Substitutions in a minibinder against ribonuclease P protein

The target was the ribonuclease P protein component from Syntrophomonadaceae.

Target sequence: MFSKENRISRPKEYNNIYKYGKKRLGRYIILFYIKNNLELNRFGFVASKKIGNAVTRNRAKRIMRSIVRQKVFIKNGYDIVIVTKRNIVGAEFKDIEKDFDKVTQKEGLC

Starting binder: MSLLEELLAEMEKFKAKAIKSGDTGDFVADVLDYIDGLPIGGYDEDEFYEEVEEAMDVVLAEIAAAQ

The two are predicted to dock like this:
């Protein structure tokens, strides 16, 4: 799922997705997505510096990667960025996953 | 002033900051941090989030036009 070809890696790509992509806000995350010109989905996981130190931010990203890895996307060819809110730090995994499911199903991605 | 009206006013400040820095992600981070602190328990959470999303669309377009 998250090989190099499935990663959004360049700062310009993130900025483009924020500026022009569709967005959906959840309790713990905001999802951005935009059509790419590929045959596969690419993912970016972002935890702002306001969420905590590097360990806390990396944990938040690992939680999101774990959730996304287990999902079946019914749409392909999208760049998808998931930005975590600070309240994810105190949240249970099941509640974060439920929030992710609500957001992605509302947008028809999963 | 409603929670949404207060957020919209703060978004103008966040917009100016993001234009100055050149980092659109700063705007996203600022909005998320602000709404995380709001007492949304008395509101329809989904309706509030839809309003925030719509406001963000407008401001993000303005940031893009300023770049």
């Amino acid at each position: 799922m998250f090989s190099k070809e499935n990663r959004i890696s360049r700062p310009k790509e993130y900025n483009n997705i924020y500026k022009y992509g569709k967005k959906r806000l959840g309790r713990y995350i905001i999802l951005f997505y935009i059509k790419n010109n590929l045959e596969l989905n690419r993912f970016g996981f972002v935890a702002s510096k306001k969420i905590g130190n590097a360990v806390t931010r990396n944990r938040a990203k690992r939680i999101m990667r774990s959730i996304v890895r287990q999902k079946v996307f019914i749409k392909n060819g999208y760049d998808i960025v998931i930005v975590t809110k600070r309240n994810i730090v105190g949240a249970e995994f099941k509640d974060i996953e439920k929030d992710f499911d609500k957001v992605t199903q509302k947008e028809g991605l999963c | 002033m409603s929670l949404l009206e207060e957020l919209l006013a703060e978004m103008e400040k966040f917009k100016a900051k993001a234009i100055k820095s050149g980092d659109t992600g700063d705007f996203v981070a600022d909005v998320l941090d602000y709404i995380d602190g709001l007492p949304i328990g008395g509101y329809d959470e989904d309706e509030f989030y839809e309003e925030v999303e719509e406001a963000m669309d407008v401001v993000l377009a303005e940031i893009a036009a300023a770049q």

All structures and binding outcomes here were predicted by computer, and none was measured.

Round 1 tried A29W+I35E in the binder's second helix. A29 had no stable contact, while I35 lay against target L25 and K85. The modelled interface deteriorated sharply, leaving no reliable bound arrangement. A charge beside the target's leucine could have been costly, as could the bulk of tryptophan.

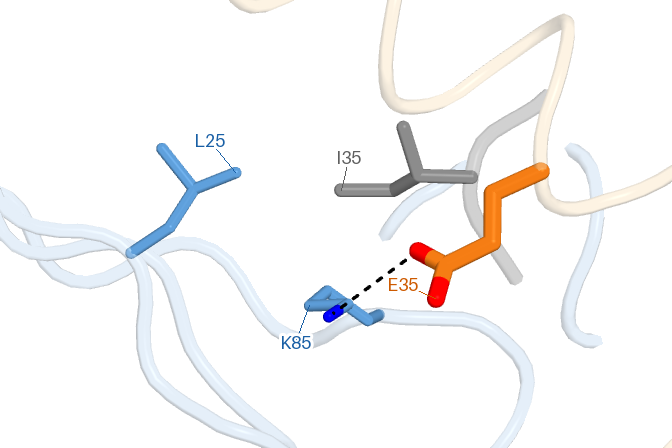
I35E beside target L25 and K85, with the old side chain gray, the new one orange and target residues blue. Dashes in these pictures mark polar contacts in a single prediction; the text follows the consensus of the predictions, so the two can differ.

Round 2 applied V28I+D57W to the starting design. V28 rested on target Y18 and F32, and D57, in the third helix, formed a salt bridge with target K23. Predicted affinity fell steeply, and the binder could not be placed with confidence. Tryptophan could not supply that salt bridge, and either larger side chain may have crowded the interface.

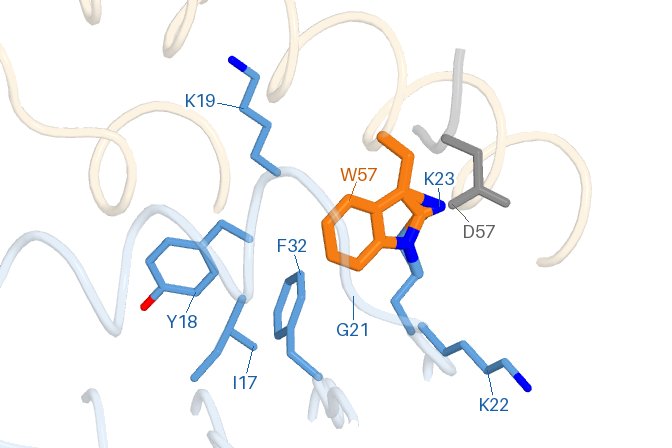
D57W among target Y18, K19, K23 and F32.

Round 3 tested I35V+L60D, changing the residues that met target L25 and K85, and target Y18 and K23, respectively. Predicted binding was greatly reduced, again with no dependable complex. Shortening one hydrophobic side chain and replacing another with a charge probably weakened the nonpolar packing.

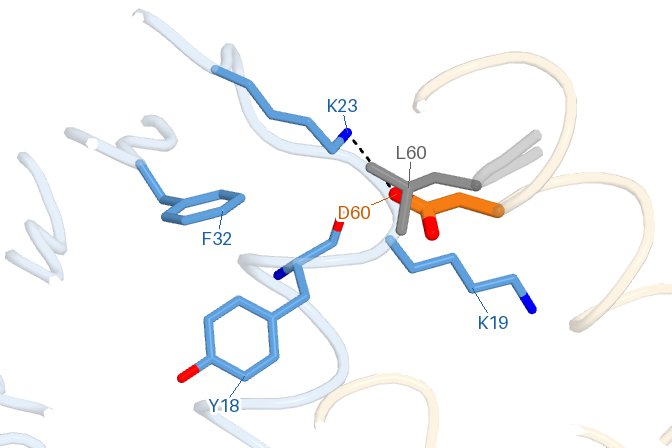
L60D with target Y18, K19, K23 and F32.

Round 4 made the single substitution A29L, at a position without a lasting target contact. Predicted affinity increased, and this became the working design. L29 reached target S48, and binder D33 gained a hydrogen bond to the same serine, although binder L60 lost touch with target K23. Leucine probably filled space that alanine left empty, without the bulk of tryptophan.

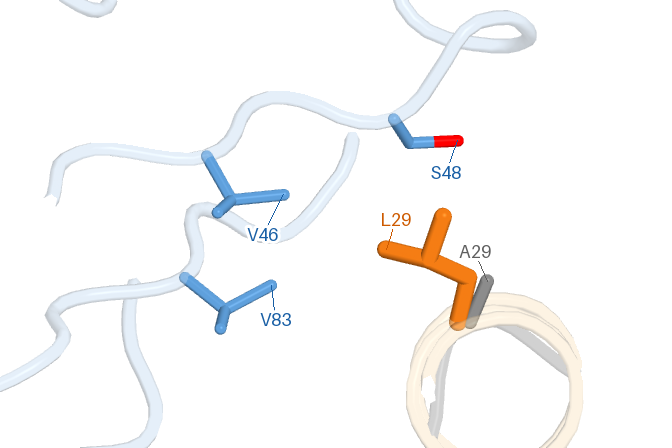
A29L near target V46, S48 and V83.

Round 5 introduced E47K+Y49N in the third helix. E47 did not engage the target, whereas Y49 lay across target L25, G26 and R27. The modelled interface improved, and both substitutions were kept. K47 made no steady contact, and N49 touched only target L25. Binder E45 now packed against target R27, and binder L60 shifted from target Y18 to K23. Removing the ring may have let E45 settle against the arginine, though K47 could also have contributed.

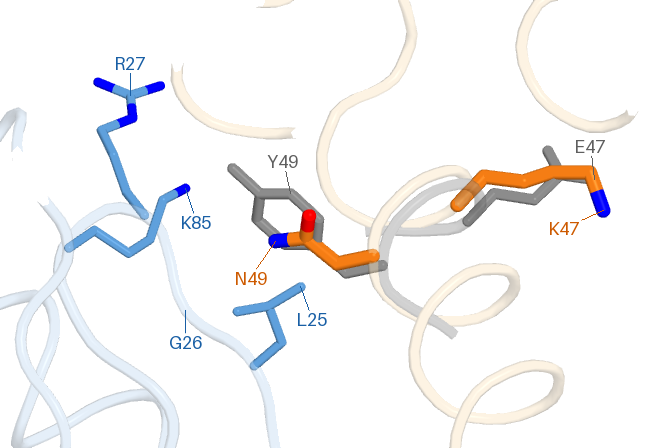
Y49N and E47K with target L25, G26, R27 and K85.

Round 6 examined L32M+L60F. L32 sat against target I30, V83 and K85, and L60 against target K23. Predicted binding was essentially unchanged, so the working design stood. M32 traded target V83 for L25 and I29, and F60 spread over target Y18, K19, K23 and F32, while binder A64 lost target K19. These hydrophobic replacements appeared to be tolerated together, but their wider reach brought no evident gain.

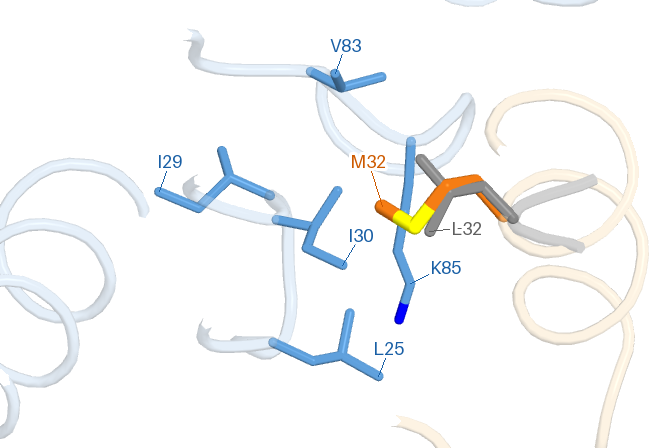
L32M with target L25, I29, I30, V83 and K85.

Round 7 combined E45K+L60I. E45 had both packed against and formed a salt bridge with target R27, and L60 touched target K23. Predicted affinity decreased markedly. K45 made no stable contact, and I60 met target K19 instead. Binder E50 also lost its salt bridge to target K106, and binder A64 left target Y20. Giving up the charge pairing with R27 was a likely cause, although the branched isoleucine may have shared the blame.

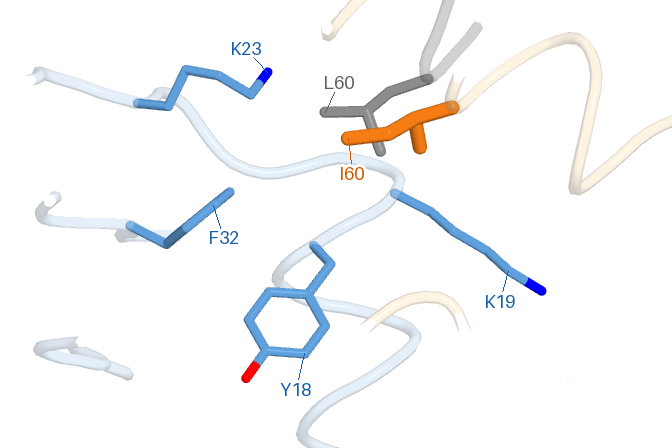
L60I beside target Y18, K19, K23 and F32.

Round 8 brought in G41P+D57S. G41 lay in a loop without steady target contacts, and D57 was paired with target K23. Predicted affinity rose, and the pair joined the working design. S57 held the lysine through a hydrogen bond, binder M56 stopped touching it, and P41 remained out of contact. Proline may have stiffened the loop, or the small serine may have suited the space beside K23.

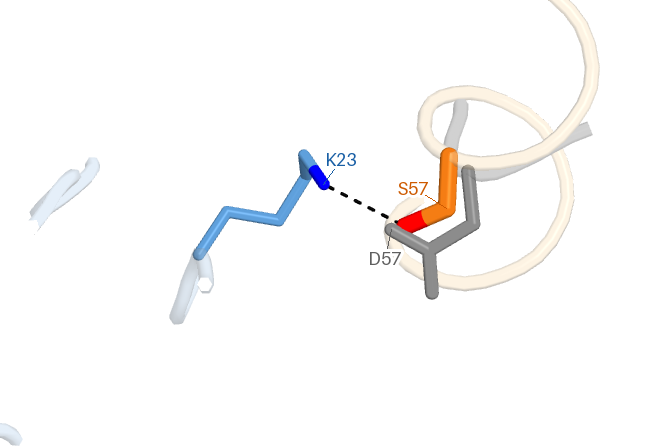
D57S next to target K23.

Round 9 tested D46E alone, lengthening the acid that formed a salt bridge with target K102. Predicted affinity held about level, and the substitution was not kept. E46 paired with target K106 instead, and binder T24 picked up target N15. Exchanging one lysine partner for another was apparently an even trade.

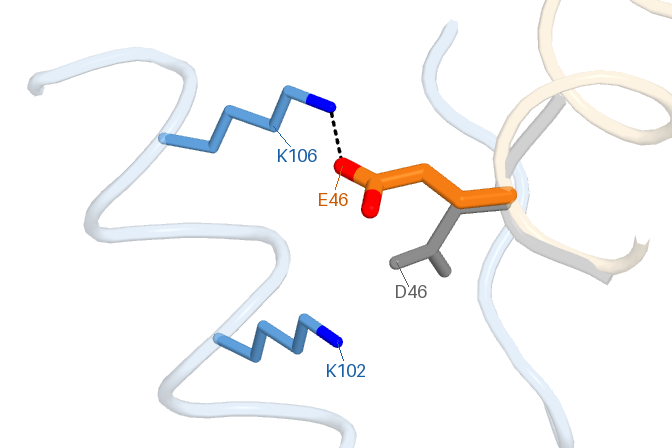
D46E with target K102 and K106.

Round 10 tried V28I+N49Y. V28 contacted target Y18 and F32, and N49 contacted target L25. Predicted binding was reduced. I28 kept the same partners and Y49 regained target G26 and R27, but binder E45 no longer packed against R27. Binder D33 gained a salt bridge to target K50. The reversal of round 5 suggested that tyrosine hindered E45, though a cost from I28 could not be excluded.

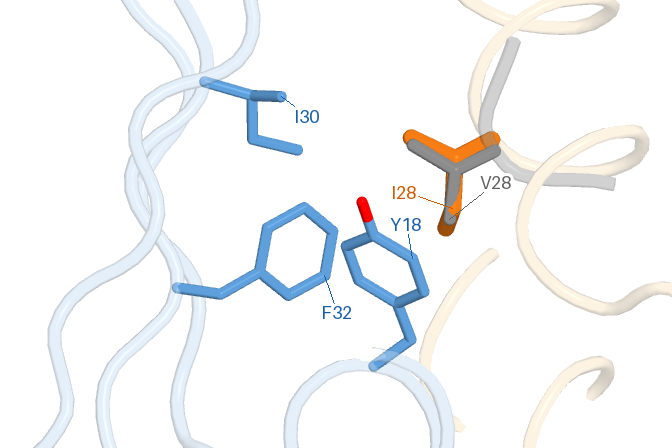
V28I against target Y18, I30 and F32.

Round 11 paired I35N+M56E. In the working design, I35 lay against target L25 and M56 against target I30. The modelled interface deteriorated severely, and no trustworthy binding geometry emerged. Both substitutions put polar groups against aliphatic side chains, where they would probably shed water without finding hydrogen-bond partners.

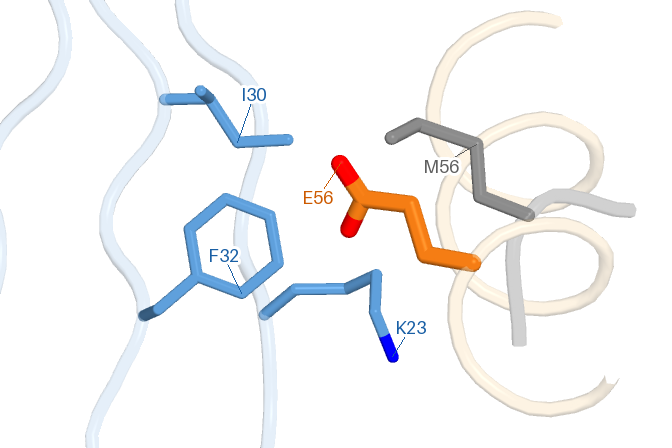
M56E laid onto the earlier design's pose, with target K23, I30 and F32.

Round 12 made E45M+S57Q, replacing the salt-bridge partner of target R27 and the hydrogen-bond partner of target K23. Predicted affinity fell a long way. M45 had no persistent contact, and Q57 only grazed K23. Either lost polar interaction could have been responsible, although the result echoed round 7 in pointing to a need for an acid at position 45.

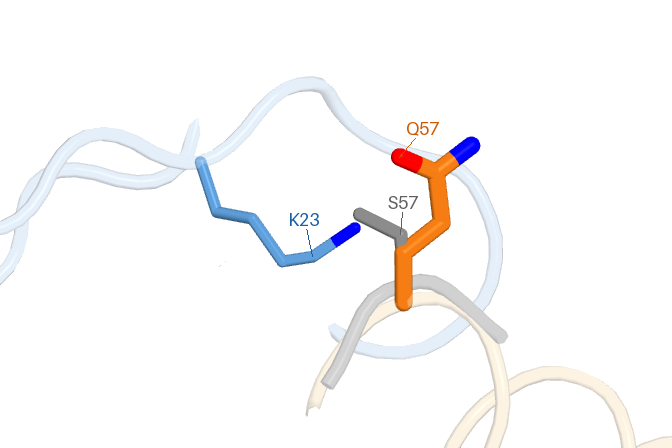
S57Q beside target K23.

Round 13 tested G42K+E53A. G42 had no regular contact. E53 packed along target K23, R24 and L25, with a salt bridge to R24 and a hydrogen bond to the L25 backbone. Predicted binding was improved, and both substitutions were carried forward. A53 only brushed K23 and L25, K42 sat near the like-charged target R27, and binder E50 lost target K106. Binder N49 did gain a hydrogen bond to the target G26 backbone, but the contacts hardly explained the result. Both new residues favor helices more than those they replaced, which may have steadied the third helix.

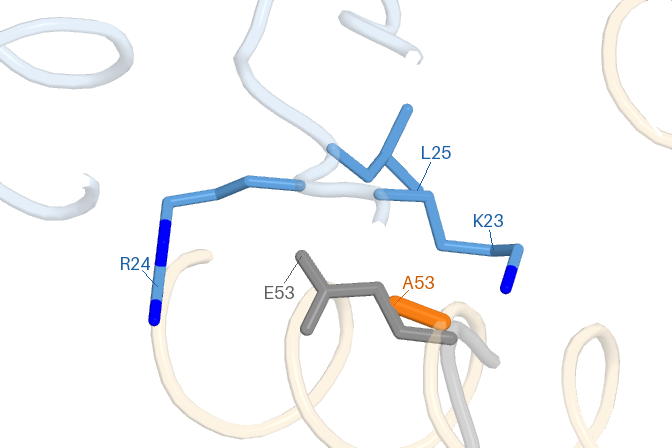
E53A with target K23, R24 and L25.

Round 14 applied K42Q+S57E. K42 lay close to target R27, and S57 was hydrogen-bonded to target K23. There was a large decrease in predicted affinity. Q42 scarcely met R27, and E57 lay against K23 without forming a salt bridge. Binder I35 and D36 also lost their packing on target L25 and N87, respectively. Position 57 may have needed a short side chain, since tryptophan, glutamine and glutamate all appeared in poor variants, though never alone.

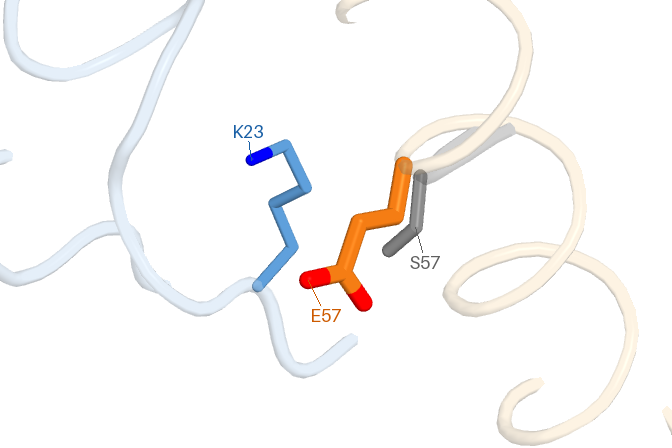
S57E next to target K23.

Round 15 combined D46E+V52A. D46 paired with target K102, and V52 rested on target L25. Predicted binding stayed much the same, and neither substitution was adopted. E46 bridged target K102 and K106, and binder E50 recovered K106. However, A52 barely reached L25, binder I35 lost it, and binder D36 stopped packing on target R86. Added charge pairing may have offset the thinner packing.

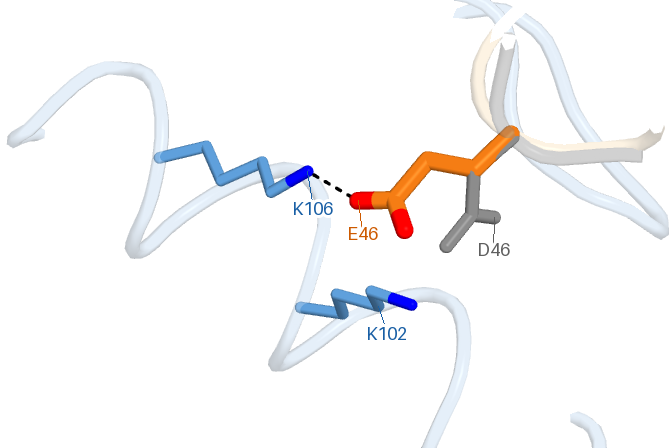
D46E alongside target K102 and K106.

Round 16 tried D46W+A64W. D46 held target K102, and A64, near the binder's C terminus, lay against target K19 and Y20. Predicted affinity dropped drastically, with no credible placement of the binder. The loss of the acid, or a large ring where only alanine had fitted, could each have accounted for this.

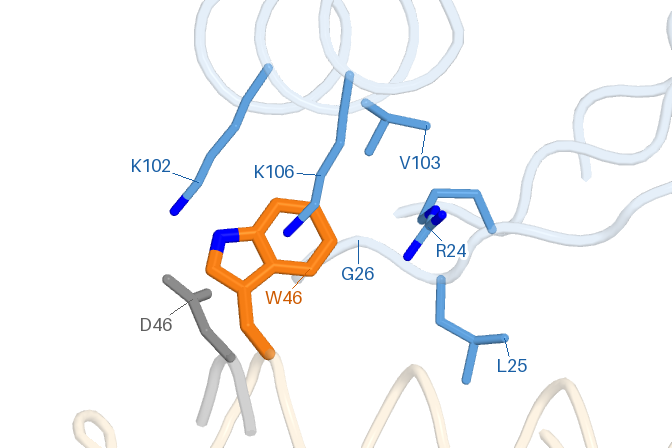
D46W among target R24, L25, G26, K102 and K106.

Round 17 tested D46E+E54K, changing the partner of target K102 and a residue with no steady contact. The modelled interface neither improved nor deteriorated appreciably, and the working design was retained. E46 formed salt bridges with target K102 and K106, while K54 stayed uninvolved. As in round 9, the two acids seemed interchangeable at position 46.

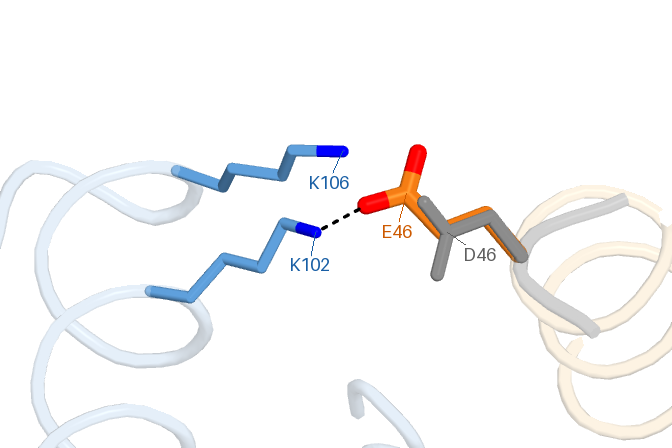
D46E near target K102 and K106.

The best design overall came from round 13 and carried A29L+G41P+G42K+E47K+Y49N+E53A+D57S. Its interface was modelled with confidence, and its predicted affinity was far higher than that of the starting binder.

Final binder: MSLLEELLAEMEKFKAKAIKSGDTGDFVLDVLDYIDGLPIPKYDEDKFNEEVAEAMSVVLAEIAAAQ

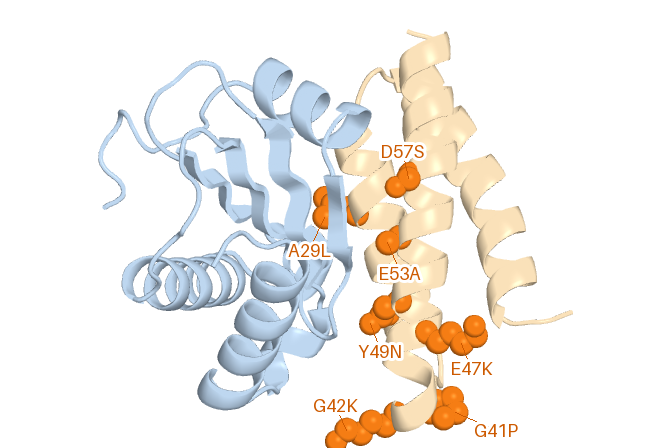
The final complex, with the target pale blue, the binder pale orange and side chains that differ from the start as orange spheres.

The predictions favored a hydrophobic center, with binder V28 on target Y18 and F32, binder L32 on target I30, V83 and K85, binder I35 and V52 on target L25, and binder M56 on target I30. Leucine at binder position 29 was the only gain traced to a single substitution, although its contact with target S48 did not persist in the final model. Binder position 60 accepted leucine or phenylalanine.

Around that center, the models favored acids facing the target's basic residues: binder D36 at R86, E45 at R27, and aspartate or glutamate at position 46 near K102 and K106. Small side chains did well along the third helix, with binder N49 at the target G26 backbone, A53 near target L25, S57 at target K23, and A64 against target K19 and Y20.

The predictions argued against polar residues at binder positions 35, 56 and 60, removing the acid at 45 or 46, long side chains at 57, and tryptophan at 29, 46, 57 or 64. Variants containing V28I, I35V, L60I or the restored Y49 also fared worse. All of these warnings rested on paired substitutions, so the blame for any one remained uncertain. Extra contacts and salt bridges were no guarantee of better predicted binding.